Fitting a nanobody to an SRPBCC domain-containing protein

How can one binder satisfy a surface that mixes aromatic rings, acidic side chains and positive charges? Oily groups favor burial, while charges give up water reluctantly unless they find partners. This site on the SRPBCC domain-containing protein of Galbibacter orientalis presents both demands.

Target sequence: MESIEHINYIKAPKARVYKTLTSEEGLGQVWTKKLKVKPEVGFINEFDFDEGYITKFKIIELVENNKIVWECTASDKEWIGTKVSFELTEKNNTTTLRLKHYNWKKRTEFYGWCNYNWAMFLLRLKTYCEN

Starting nanobody: QVQLVESVGGLVQPGDSLRLSCAASGPNADLDLMAWFRQVPGKEREFVSHIDPLGRTDYADSVEGRFTISRDSAKRTVYLQMNTLAPEDTAAYYCAARMFAYRRRRKASSYDSWGQGTLVTVSS

Nothing here is measured; structures and outcomes alike are predicted. Numbering runs sequentially along each chain, without an antibody scheme. Each trial alters the template, meaning the best design so far, and swap positions always belong to the binder.

Problem 1. The binder's M99, in the CDR3 loop, rests against target Q29, V30, W31, T32 and R124. Does the variant with M to Q at position 99 retain less affinity than the template?

Solution. Yes, it is predicted to retain far less. No reliable binding arrangement emerges, perhaps because a polar amide replaces the oily thioether poorly.

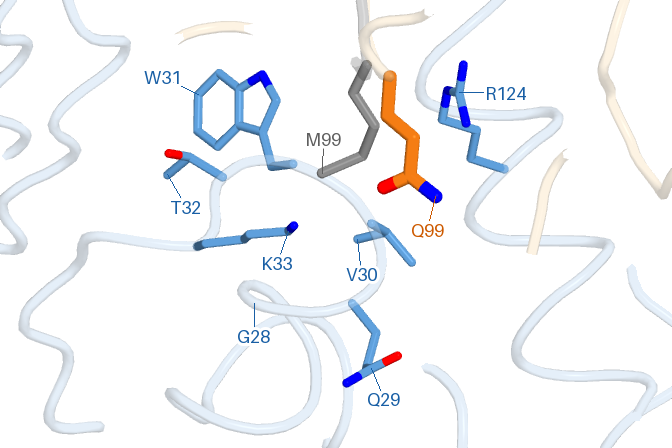
M to Q at position 99 near target W31 and R124, with the old side chain gray, the new one orange and target residues blue. Each close-up shows one of several predicted models, with close polar atoms joined by dashes; the text follows the consensus of the predictions, so the two can differ.

Problem 2. In CDR3, S110 touches target D50 and hydrogen-bonds to target E51. Should S to H at position 110 be avoided?

Solution. Yes, predicted binding drops steeply, leaving the binder's placement uncertain. The ring may be too bulky for the hydroxyl's niche.

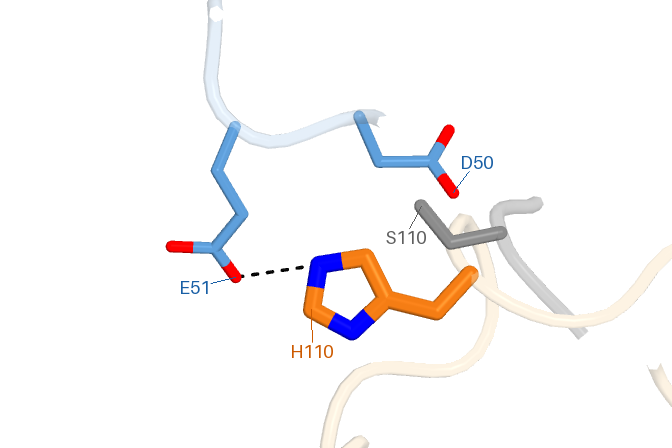
S to H at position 110, beside target D50 and E51.

Problem 3. In CDR2, P53 leans on target M120. Does P to D at position 53 reduce affinity?

Solution. Yes, computed affinity falls greatly, and no convincing complex forms. A carboxylate probably sits poorly beside a nonpolar methionine.

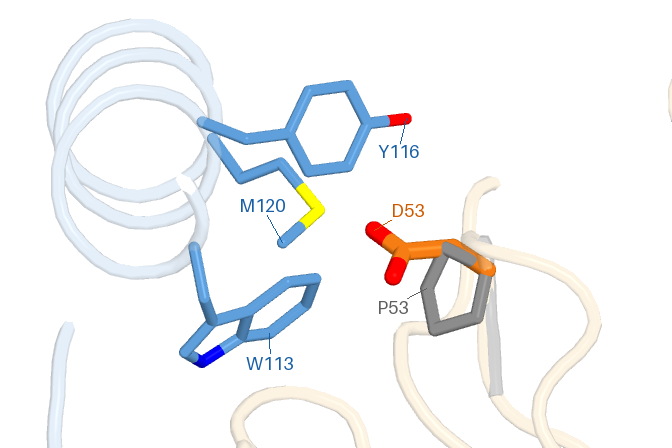
P to D at position 53, overlaid on the template's pose near target W113, Y116 and M120.

Problem 4. In CDR3, K107 lies against target E51 and makes a backbone hydrogen bond to it. With K to Y at position 107, is less affinity retained?

Solution. Yes, far less is predicted, with no dependable pose. A flexible, positive side chain plausibly suits this acidic neighbor better than a ring.

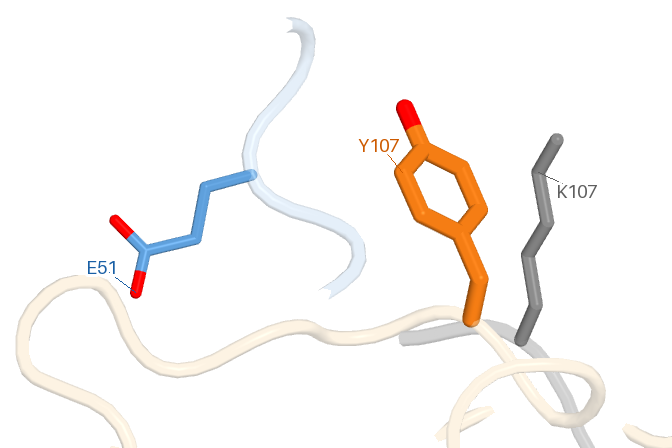
K to Y at position 107, beside target E51.

Problem 5. The backbone of CDR3's R106 also hydrogen-bonds to target E51. Should R to Y at position 106 be avoided?

Solution. No, it boosts predicted binding and enters the template. The backbone bond persists, and binder A101 now meets target F49. Tyrosine adds no contact itself, so the benefit may come through loop shape.

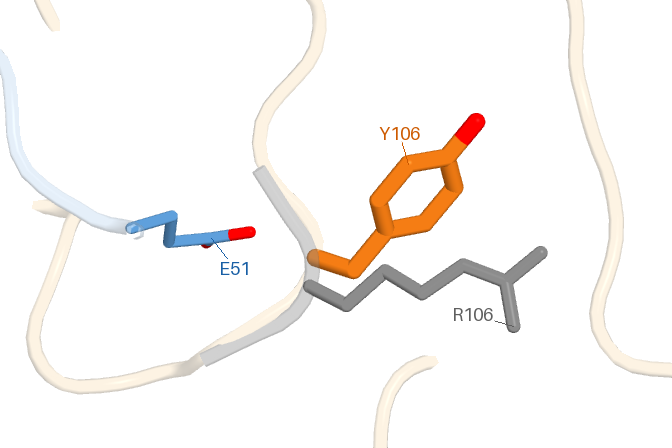
R to Y at position 106, beside target E51.

Problem 6. In CDR3, Y102 presses on target F110 and W113, and its backbone hydrogen-bonds to target N117. Does Y to S at position 102 reduce affinity?

Solution. Yes, predicted affinity plunges, and the binder has no clear placement. Serine is presumably too small to cover those aromatic surfaces.

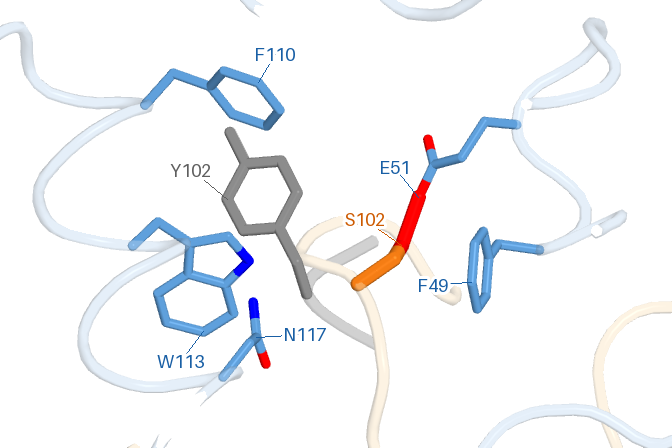
Y to S at position 102, near target F110, W113 and N117.

Problem 7. Binder Y102 therefore remains, next to A101, which touches target F49. With A to F at position 101 and Y to F at position 102, does the variant retain less affinity?

Solution. No, it is predicted to hold more, and both swaps join the template. F101 reaches target F49 and Y53, although binder R105 stops packing against them. F102 keeps tyrosine's contacts. Added aromatic burial may help, but neither swap can be credited alone.

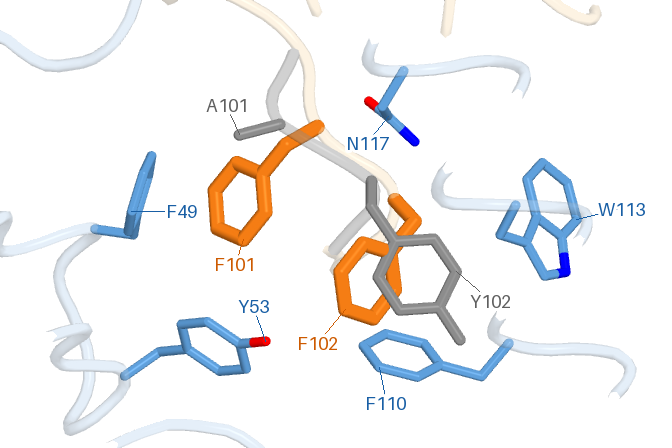
A to F at position 101 and Y to F at position 102, among target F49, Y53, F110 and W113.

Problem 8. Binder M99 still lies along target Q29 through T32 and R124. Should M to R at position 99 be avoided?

Solution. Yes, modelled binding drops. Arginine hydrogen-bonds to the target backbone at G28, Q29 and W31, but loses packing on V30, W31 and T32 and approaches positive K33. The new bonds apparently cannot repay these costs.

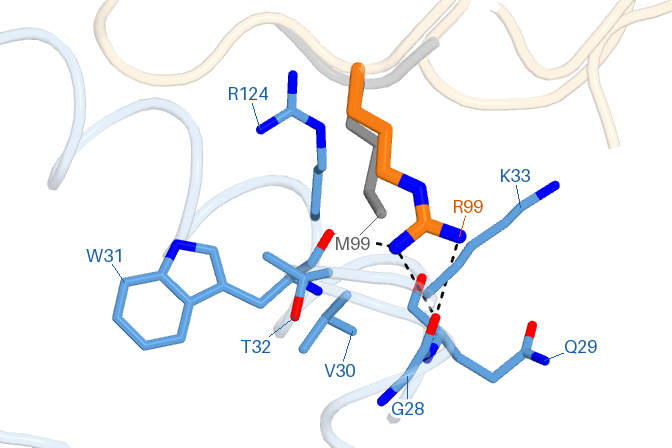
M to R at position 99, near target G28 through K33.

Problem 9. Binder F101 touches target F49 and Y53, while binder K107 contacts target E51. Do F to I at position 101 and K to E at position 107 together reduce affinity?

Solution. Yes, the predicted loss is large. I101 meets target W31 and F49, and E107 keeps the backbone bond but brings negative charge beside target E51. Repulsion, the missing ring or both could be responsible.

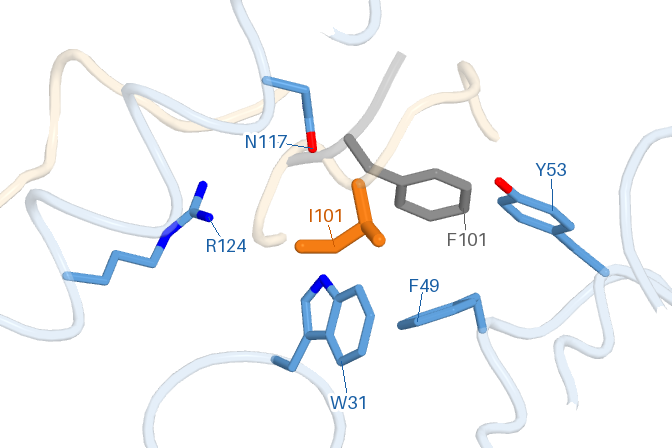
F to I at position 101, near target W31, F49 and Y53.

Problem 10. In CDR3, R103 rests on target Y53 and forms a salt bridge with target D76. Does R to W at position 103 leave less affinity?

Solution. Yes, less is predicted. Tryptophan touches target F49, Y53 and F110, which seemingly cannot make up for the lost charge pair.

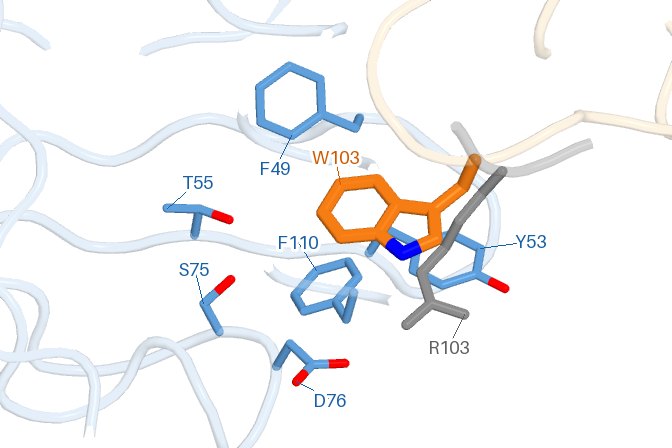
R to W at position 103, near target Y53, D76 and F110.

Problem 11. In CDR2, R56 only grazes target W113. Should R to I at position 56 be avoided?

Solution. No, computed binding improves, and this becomes the template. Isoleucine has no lasting target contact, so the effect seems indirect. Binder D32 gains a salt bridge to target R124, and binder F100 and F101 meet target W113 and W31 respectively, while some other contacts lapse.

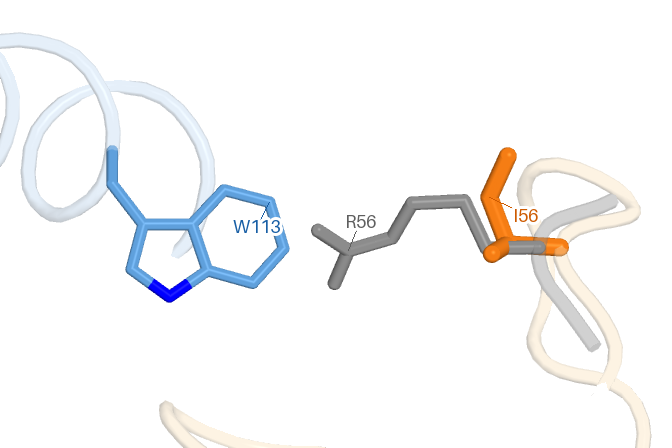
R to I at position 56, near target W113.

Problem 12. In this template, binder M99 keeps its packing around target W31, and binder R103 its bridge to target D76. Do M to R at position 99 and R to W at position 103 together reduce affinity?

Solution. Yes, predicted affinity falls sharply. R99 bonds to the target backbone but sits near target K33, while W103 meets target F49, W79 and F110. Losing methionine's packing and the salt bridge may both contribute.

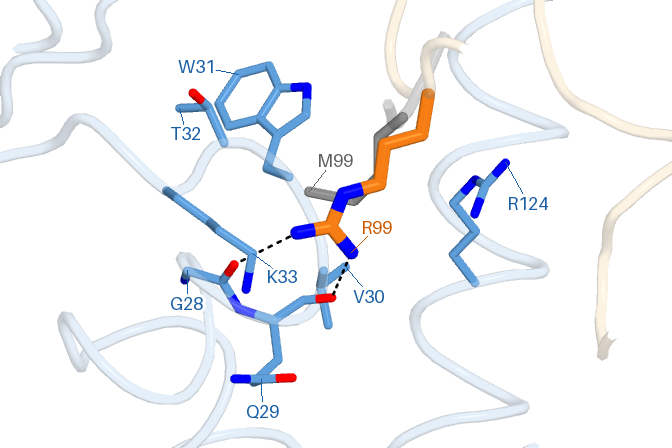
M to R at position 99, near target Q29, K33 and R124.

Problem 13. Consider binder R103 alone, against target Y53 and D76. On the present template, does R to W at position 103 leave less affinity?

Solution. Yes, far less is expected. Tryptophan reaches target F49, Y53, W79 and F110, so the result again suggests that the salt bridge matters more than extra ring contacts.

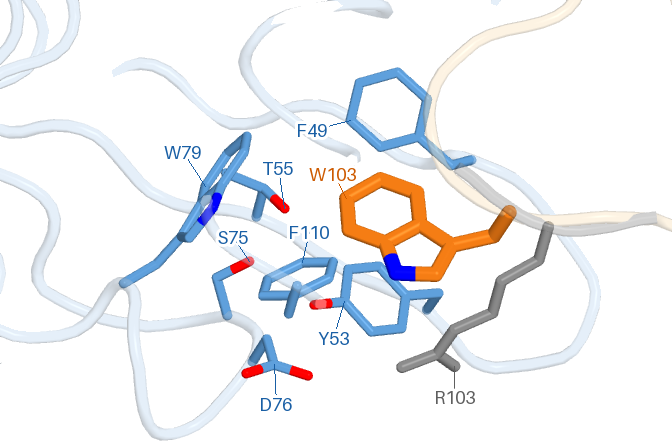
R to W at position 103, among target Y53, D76 and W79.

Problem 14. Now take binder M99 alone, against target Q29 through T32 and R124. Should M to R at position 99 be avoided on this template?

Solution. Yes, predicted binding drops heavily. Arginine bonds to the target backbone at G28 and Q29 but packs only against target R124. With no close approach to target K33, lost packing is the likelier common cause.

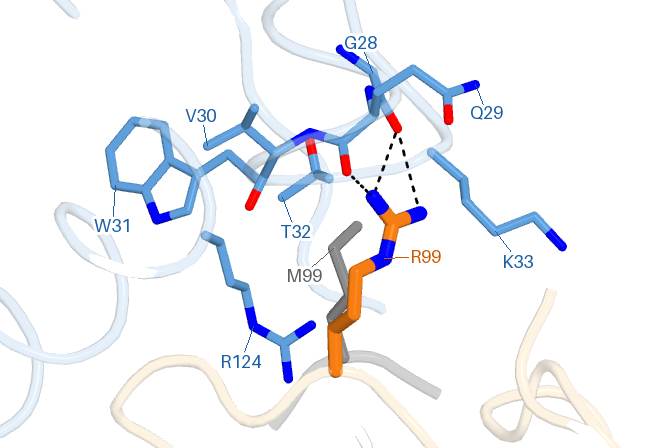
M to R at position 99, near target G28, Q29 and R124.

Problem 15. In CDR3, R105 hydrogen-bonds to the target backbone at F49 and D50 and lies against target D50 and E51. Does R to G at position 105 reduce affinity?

Solution. Yes, modelled affinity is much lower. Glycine merely brushes target E51. The missing hydrogen bonds, and perhaps a looser loop, could explain this.

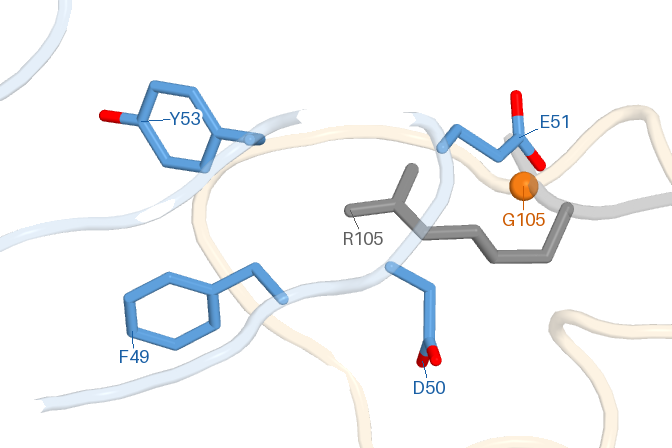
R to G at position 105, beside target F49, D50 and E51.

Problem 16. Binder F101 now nestles among target W31, F49, N117, M120, F121 and R124, while binder R105 grips the target backbone. With F to L at position 101 and R to G at position 105, is less affinity retained?

Solution. Yes, far less is predicted. Leucine misses target F49 and N117, and glycine hardly reaches target E51. The glycine swap is costly by itself, so leucine's share is unclear.

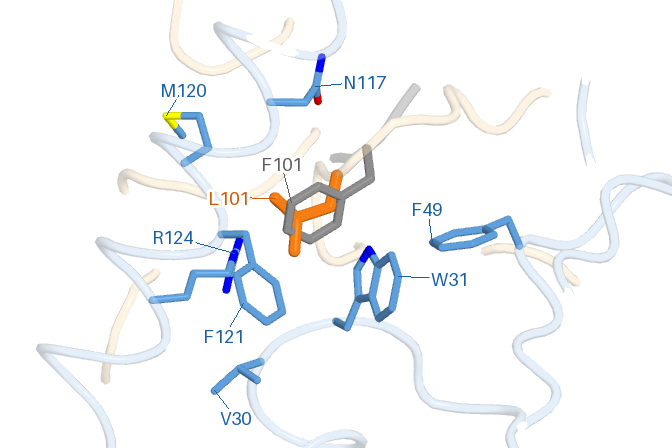
F to L at position 101, among target W31, F49, M120 and F121.

The best design carries R to I at position 56, A to F at position 101, Y to F at position 102 and R to Y at position 106. Its interface is modelled with confidence, and it is predicted to bind far better than the starting nanobody.

Final sequence: QVQLVESVGGLVQPGDSLRLSCAASGPNADLDLMAWFRQVPGKEREFVSHIDPLGITDYADSVEGRFTISRDSAKRTVYLQMNTLAPEDTAAYYCAARMFFFRRRYKASSYDSWGQGTLVTVSS

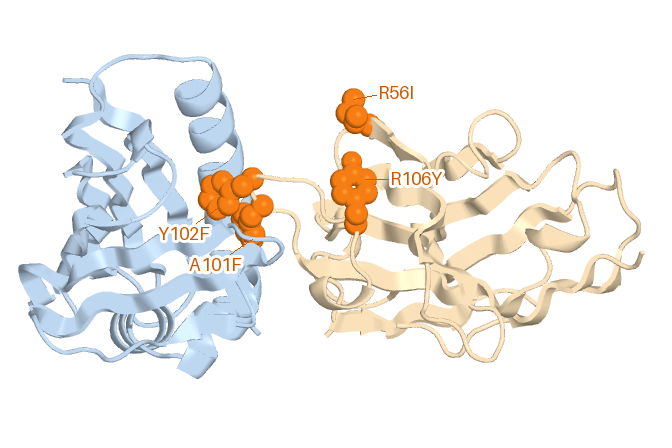
The final complex, with the target pale blue, the binder pale orange and side chains that differ from the start as orange spheres.

What, then, does this target want? The predictions favor a CDR3 with a nonpolar center: methionine at 99 and phenylalanines at 101 and 102, gathered around target W31 and F49. Around it they favor polar partners, with binder R103 pairing with target D76, binder R105 bonding to the target backbone, and binder K107 and the small S110 meeting target E51. Binder I56 and Y106 also help, apparently indirectly.

The predictions discourage glutamine or arginine at 99, aspartate at 53, serine at 102 and glycine at 105. Although the site is rich in aromatic residues, they also argue against trading the polar side chains at 103, 107 and 110 for rings.